Scientist: The target is Ribonucleases P/MRP protein subunit POP6 from Saccharomyces: MINGVYYNEISRDLDISSSTQCLRFLKETVIPSLANNGNNSTSIQYHGISKNDNIKKSVNKLDKQINMADRSLGLQQVVCIFSYGPHIQKMLSILEIFKKGYIKNNKKIYQWNKLTSFDIKREGRNELQEERLKVPILVTLVSDSEIIDLNLHSFTKQ

The starting design is a 64-residue minibinder: DELEKLLDKVLDKVDDALAKIMGMTPEEVREMNKDFYKEAKKYKIDKEGMKQNLEIVKMLKKMQ

Computed backbone of the complex, before any changes:
């Protein structure tokens, strides 16, 4: 039985069985806490990955997203790919397949990663015990520009 | 081939690390991704994919 969900020690009204709610929470709460994007020269496209995502469809969408920015306006394109829990393995596979196709066309891609988590408090083996478990969150930024106008000091460049 | 077997081992390490963080067995994590693995077999991951996964495994181990 789940007694609560916490991010940065703040209780969150989050149904962890809902991929829609979890991805929305990652996009609207977690990612803004990691990347300050008060800039005016960077376009960010968001791509959440969970249980129902298909490899081919996801890779095709990423290919469109990496090319979406209007470069005539001086905008850099960043794609923010994110996932949580067991879906992180799928995210890594999708990301690698996407990058392989991108590099094959003699294009360079740059990547930054941030791993964080939210916590689940649930009933332990007896009713007087409470377990605190982590659900990992992976946030990855990719761009065809080596230098992007974002605060990335919390991220690790790959 | 040998590279493909090594890549499979690295994928297992990711699942193992995820399982440990979440308080699950590796088998439980793999079962949740079972249908994905069937689809993913069509695609060949190379050295760059292995490097990515190993970096993420290191990060996951630090989270434990």
């Amino acid at each position: 039985m789940i007694n609560g969900v916490y991010y940065n020690e703040i209780s969150r009204d989050l149904d962890i069985s809902s991929s829609t709610q979890c991805l929305r929470f990652l996009k609207e709460t977690v990612i803004p806490s990691l990347a300050n994007n008060g800039n005016n020269s960077t376009s960010i496209q968001y791509h959440g990955i969970s249980k129902n995502d298909n490899i081919k469809k996801s890779v095709n969408k990423l290919d469109k997203q990496i090319n979406m920015a209007d470069r005539s306006l001086g905008l850099q394109q960043v794609v923010c790919i994110f996932s949580y829990g067991p879906h992180i393995q799928k995210m890594l596979s999708i990301l690698e397949i996407f990058k392989k196709g991108y590099i094959k066309n003699n294009k360079k891609i740059y990547q930054w990663n941030k791993l964080t988590s939210f916590d689940i408090k649930r009933e332990g083996r007896n009713e007087l015990q409470e377990e605190r478990l982590k659900v990992p969150i992976l946030v990855t930024l990719v761009s065809d520009s080596e230098i992007i106008d974002l605060n990335l000091h919390s991220f690790t460049k790959q | 081939d040998e590279l493909e077997k090594l890549l499979d081992k690295v994928l297992d390490k990711v699942d193992d690390a995820l399982a440990k963080i979440m308080g699950m067995t590796p088998e439980e994590v793999r079962e949740m991704n079972k249908d994905f693995y069937k689809e993913a077999k069509k695609y060949k991951i190379d050295k760059e994919g292995m490097k990515q996964n190993l970096e993420i495994v290191k990060m996951l181990k630090k989270m434990q």

Where does it sit?

Colleague: Its three helices cover the target helix running from Pro86 to Lys100, the nearby target Ile55, and the target strands carrying Leu115 and Pro136. All structures and outcomes here come from computation, not experiment. Each variant is compared with the incumbent, the best design so far.

Scientist: Binder Ile21, in helix 1, rests on target Lys134 and Pro136. What is the net effect of Ile21→Trp?

Colleague: A large predicted loss in binding. The indole also reaches target Leu115, Ser117 and Val135, but binder Met63 loses target Thr116 and Ser117. The big ring probably crowds its neighbour.

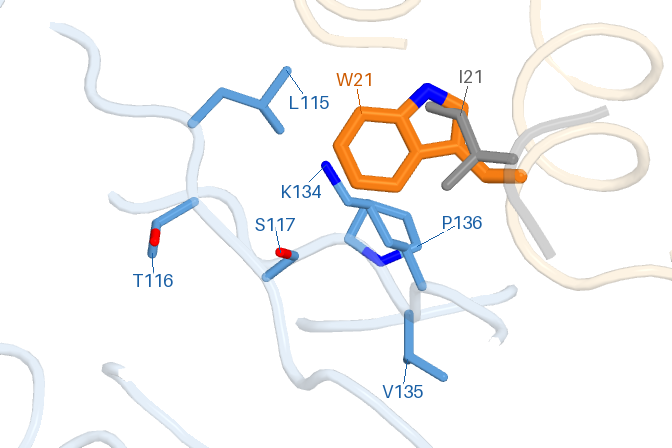
Ile21→Trp, with the old side chain gray, the new one orange, and target residues including Leu115, Lys134 and Pro136 blue. These views use one predicted model apiece and draw its polar contacts as dashes; the text follows the consensus of the predictions, so the two can differ.

Scientist: Binder Met32, in helix 2, touches target Pro86. With Met32→Tyr, should we expect improvement?

Colleague: No, expect a decline. Tyrosine keeps that contact, reaches target Lys51 and hydrogen-bonds to target His87, so the contacts alone don't explain the drop.

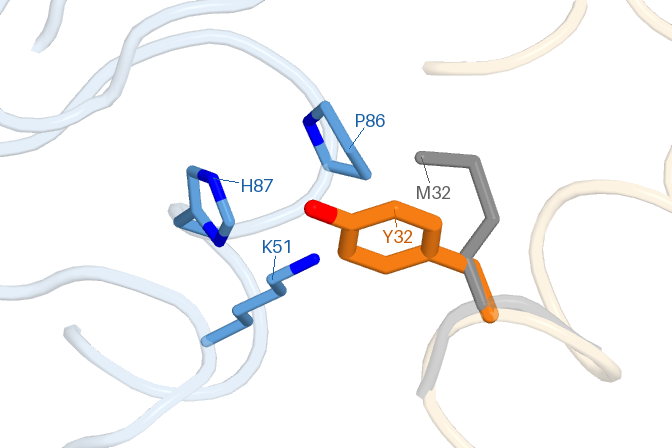
Met32→Tyr beside target Lys51, Pro86 and His87.

Scientist: Binder Tyr43, in helix 2, lies against target Ile55 and Ile97. Would Tyr43→Met make a stronger or weaker candidate?

Colleague: Much weaker, by prediction. Methionine touches both isoleucines, while binder Tyr37 loses target Gln89. A flexible chain may cover this hydrophobic patch less well than a broad, rigid ring.

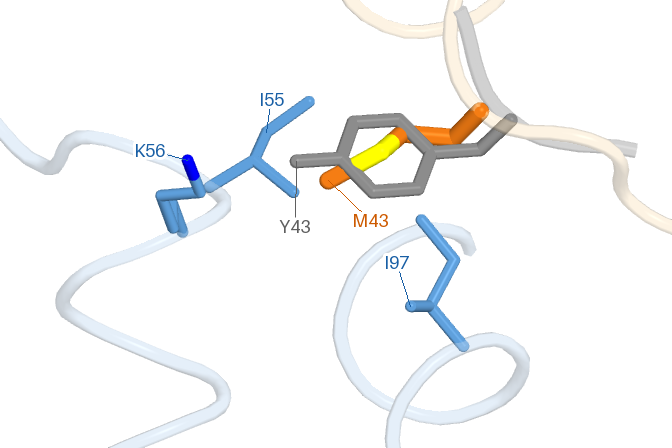
Tyr43→Met near target Ile55, Lys56 and Ile97.

Scientist: Binder Leu18, in helix 1, meets target Ile88. Can Leu18→His be regarded as beneficial?

Colleague: No, it is predicted to be severely detrimental. The variant cannot be placed reliably on the target, so its contacts are unknown. A polar ring plausibly suits this greasy spot poorly.

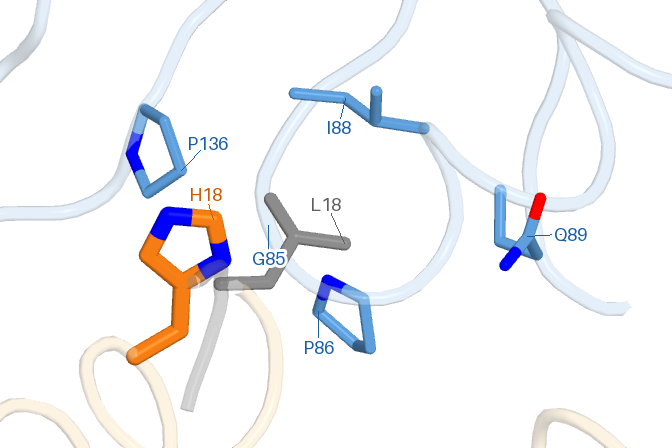
Leu18→His laid onto the incumbent's pose, near target Pro86, Ile88 and Pro136.

Scientist: Binder Met22, also in helix 1, covers target Gly85, Pro86 and Pro136. Is Met22→Leu predicted to strengthen or weaken binding?

Colleague: Predicted to weaken it. Leucine keeps those contacts and adds target Val135, but binder Asp15 and Glu39 lose their hydrogen bonds to the target. Its branched shape may shift how the binder sits.

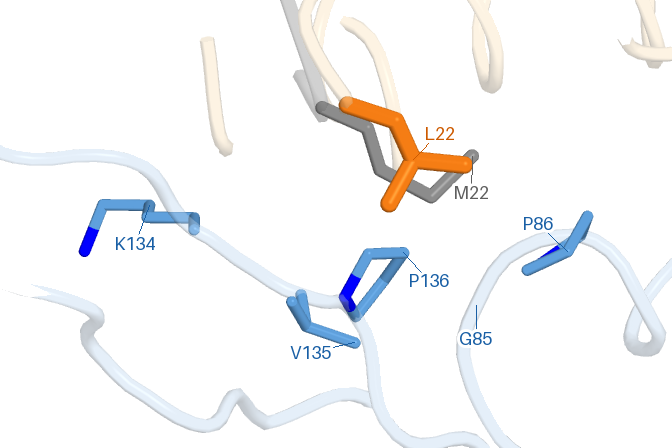
Met22→Leu against target Gly85, Pro86, Val135 and Pro136.

Scientist: Binder Lys44, in the loop after helix 2, hydrogen-bonds through its backbone to target Lys100. What does Lys44→Gly do overall?

Colleague: No net effect is predicted. Glycine only grazes target Ile97 and Lys100, and the backbone of binder Tyr43 takes over the hydrogen bond. The binder's lysine side chain appears dispensable.

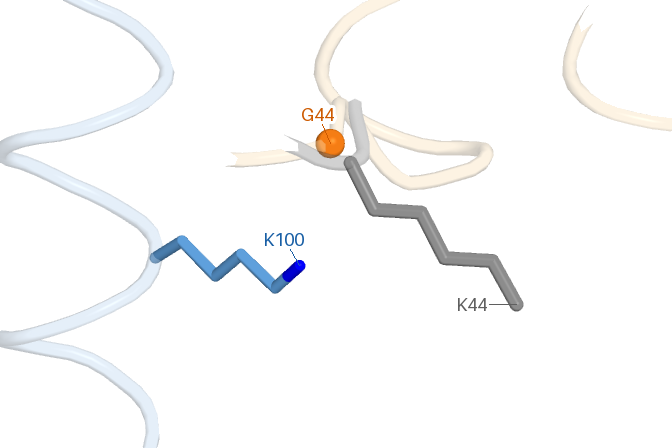
Lys44→Gly beside target Lys100.

Scientist: In the same loop, binder Asp46 just brushes target Lys100. Should Asp46→Tyr improve the binder?

Colleague: No, expect it to do worse. The ring lies against target Lys100, but that residue loses its hydrogen bond to the backbone of binder Lys44. The added bulk may disturb the loop.

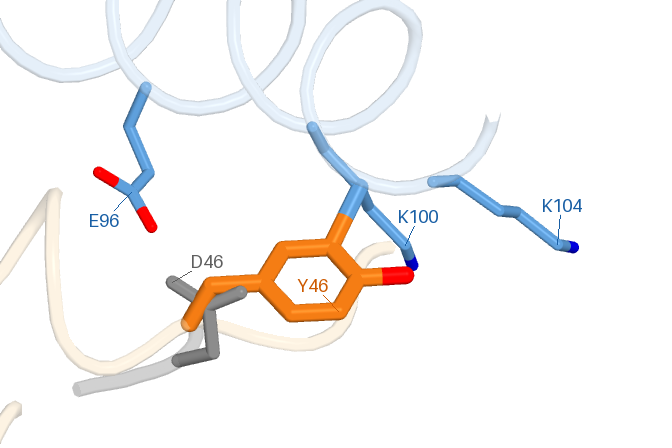
Asp46→Tyr near target Glu96, Lys100 and Lys104.

Scientist: Binder Met63, in helix 3, spans target Leu115, Thr116, Ser117 and Pro136. Is Met63→Ile a stronger or weaker candidate?

Colleague: Weaker, as modelled. Isoleucine keeps target Leu115 and Pro136 but gives up Thr116 and Ser117. Though still hydrophobic, it seems to lack the reach to lie along the strand.

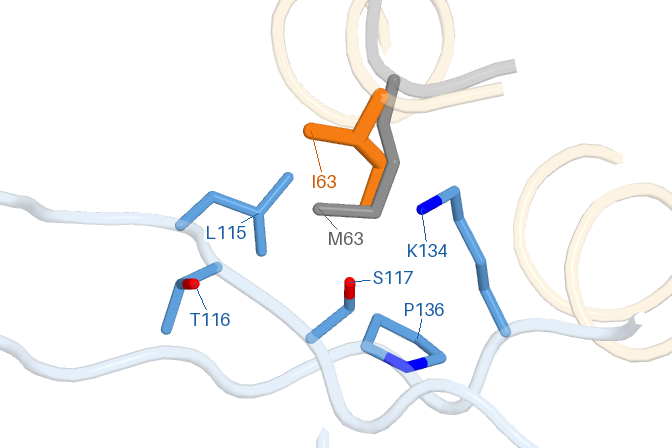
Met63→Ile near target Leu115, Thr116, Ser117 and Pro136.

Scientist: Binder Ile45, in the loop, skims target Ser93 and Glu96. Does Ile45→Val help engage the target?

Colleague: No, it is predicted to be inconsequential. Valine makes only glancing contact with target Glu96, Ile97 and Lys100. Trimming a loosely engaged side chain presumably costs little.

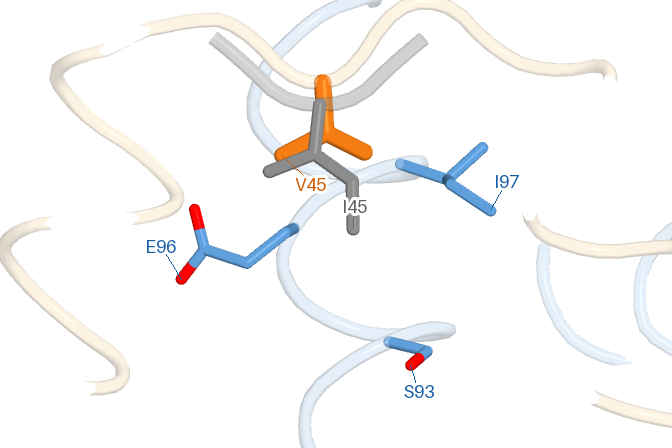
Ile45→Val beside target Ser93, Glu96 and Ile97.

Scientist: At that same lightly touching position, would Ile45→Leu strengthen or weaken binding?

Colleague: Neither; predicted binding stays about the same. Leucine settles against target Glu96 and Ile97, while binder Met59 loses target Asn113, as it does with valine. The position appears to accept several aliphatic shapes.

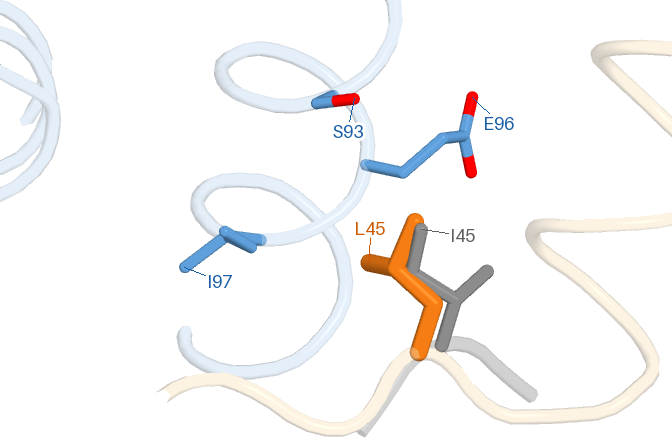
Ile45→Leu beside target Ser93, Glu96 and Ile97.

Scientist: Back at binder Met32, on target Pro86, what is the net effect of Met32→Trp?

Colleague: A large loss in computed binding. Tryptophan adds target Lys51 and His87, as tyrosine does, yet fares worse. The bigger ring may be harder to accommodate, though the contacts don't establish why.

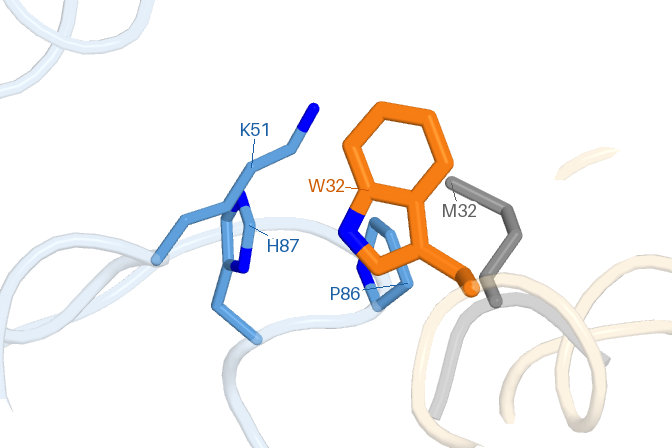
Met32→Trp near target Lys51, Pro86 and His87.

Scientist: Given that binder Met63 stretches from target Pro136 across Leu115 to Ser117, should we expect improvement from Met63→Gln?

Colleague: No, expect a steep decline. Glutamine touches target Leu115 and hydrogen-bonds to the backbone of Thr116, but loses Ser117 and Pro136. Binder Asn33 also loses its hydrogen bond to target Pro86. Taken with isoleucine, this suggests the site needs both length and nonpolar character.

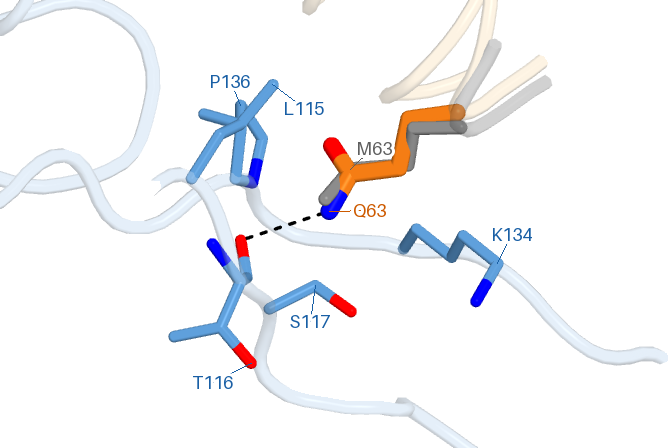
Met63→Gln near target Leu115, Thr116, Ser117 and Pro136.

Scientist: Binder Gln52, in helix 3, hydrogen-bonds to target Lys99 and leans on target Gln158. Would Gln52→Gly be stronger or weaker?

Colleague: Much stronger, the prediction says, and it becomes the incumbent. Glycine hardly reaches target Glu96 and Gln158, but binder Glu55 now meets target Gln158, and binder Asn33 meets target Gln89. Glycine usually destabilizes a helix, yet here removing the side chain may relieve crowding and let the binder sit closer.

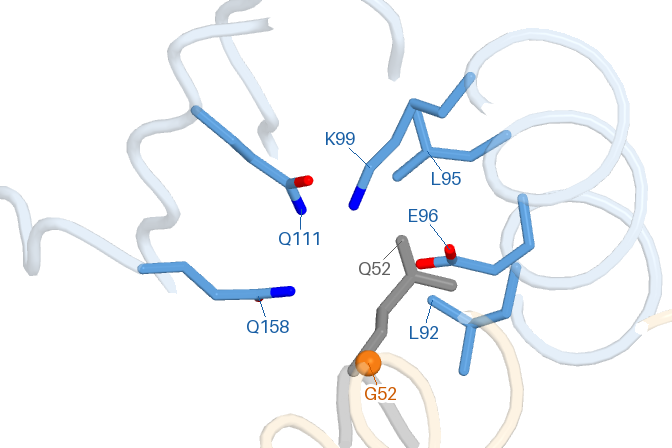
Gln52→Gly among target Leu92, Glu96, Lys99 and Gln158.

Scientist: With Gly52 in place, its binder neighbour Asn53 touches target Leu92. Is Asn53→Ile beneficial?

Colleague: Yes, a benefit is predicted, and the incumbent now carries both swaps. Isoleucine contacts target Leu92 and Glu96, while binder Phe36 gains target Ile94 and binder Asp46 gains target Lys100. A nonpolar partner for the target leucine likely outweighs the hydrogen bonds that binder Leu11 and Asp15 lose to target Gln89.

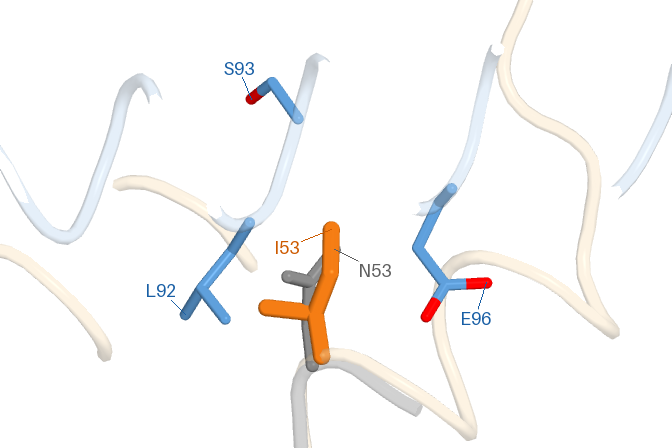
Asn53→Ile beside target Leu92, Ser93 and Glu96.

Scientist: Binder Phe36, in helix 2, nestles among target Ile55, Lys90, Ser93 and Ile94. Does Phe36→Met strengthen or weaken binding?

Colleague: Neither; predicted binding holds roughly steady, so phenylalanine stays. Methionine trades target Ile94 for Gln89, and binder Asp15 regains its hydrogen bond. A sizeable hydrophobic side chain seems sufficient here, aromatic or not.

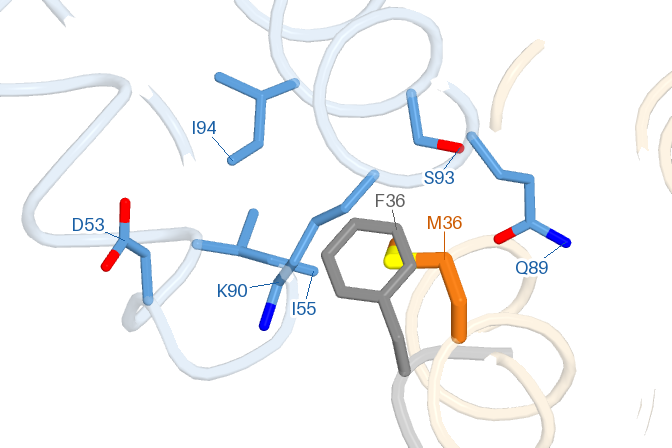
Phe36→Met among target Ile55, Gln89, Lys90, Ser93 and Ile94.

Scientist: Binder Met32 still rests on target Pro86. What is the net effect of Met32→Tyr on this incumbent?

Colleague: No net effect is predicted, and methionine stays. Tyrosine now touches only target Pro86, without reaching Lys51 or His87. The same swap hurts the starting design, so its cost may depend on how the rest of the binder positions the ring.

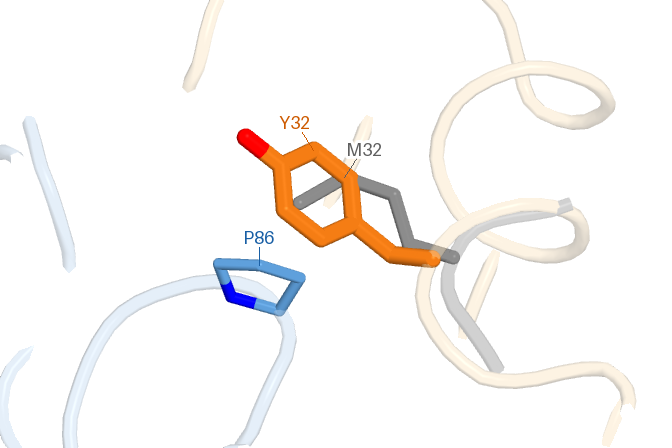
Met32→Tyr beside target Pro86.

Scientist: Binder Gly49, in helix 3, scarcely contacts target Glu96. If we introduce Gly49→Glu, should we expect improvement?

Colleague: No, expect no meaningful change. Glutamate lies against target Glu96 and forms a salt bridge with target Lys100, but binder Asp46 loses that lysine and binder Ile45 loses target Ser93. Those losses, or the nearby like charge, may cancel the gain.

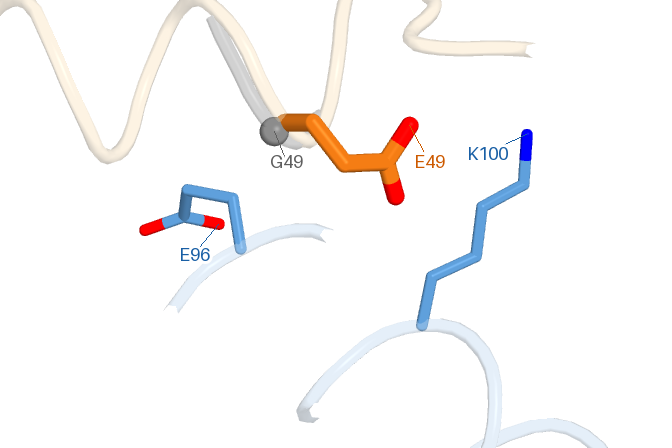
Gly49→Glu near target Glu96 and Lys100.

Scientist: Which design comes out best overall?

Colleague: The one carrying Gln52→Gly + Asn53→Ile. It is predicted to bind far better than the start, and its interface is modelled with confidence. Its sequence is: DELEKLLDKVLDKVDDALAKIMGMTPEEVREMNKDFYKEAKKYKIDKEGMKGILEIVKMLKKMQ

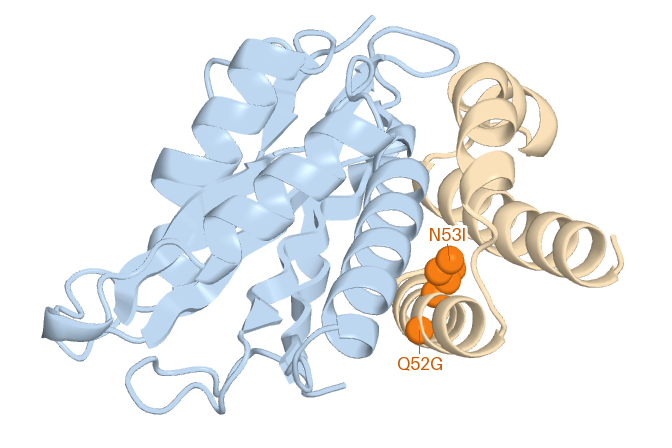
The whole final complex, with the target pale blue, the binder pale orange, and the changes Gln52→Gly + Asn53→Ile as orange spheres.

Scientist: So what does this target want from a binder?

Colleague: The predictions favor a closely fitted, mostly nonpolar face. In binder helix 1, that means Leu18 against target Ile88, with Ile21 and the unbranched Met22 around target Pro136. Helix 2 supplies the aromatic Tyr43 over target Ile55 and Ile97, phenylalanine or methionine at position 36, and a hydrogen bond from Asn33 to the backbone of target Pro86. Helix 3 does best with glycine at 52, isoleucine at 53 joining binder Ile56 on target Leu92, and the long, nonpolar Met63 along the target's Leu115 strand.

They disfavor polar replacements at binder positions 18 and 63, branching at 22 and 63, losing the ring at 43, and bulky rings at 21 and 46. Rings at 32 are neutral at best, while 44, 45 and 49 tolerate the swaps described without benefit. An extra hydrogen bond or salt bridge is no guarantee of better predicted binding here; leaving room for the hydrophobic surfaces to meet appears to matter more.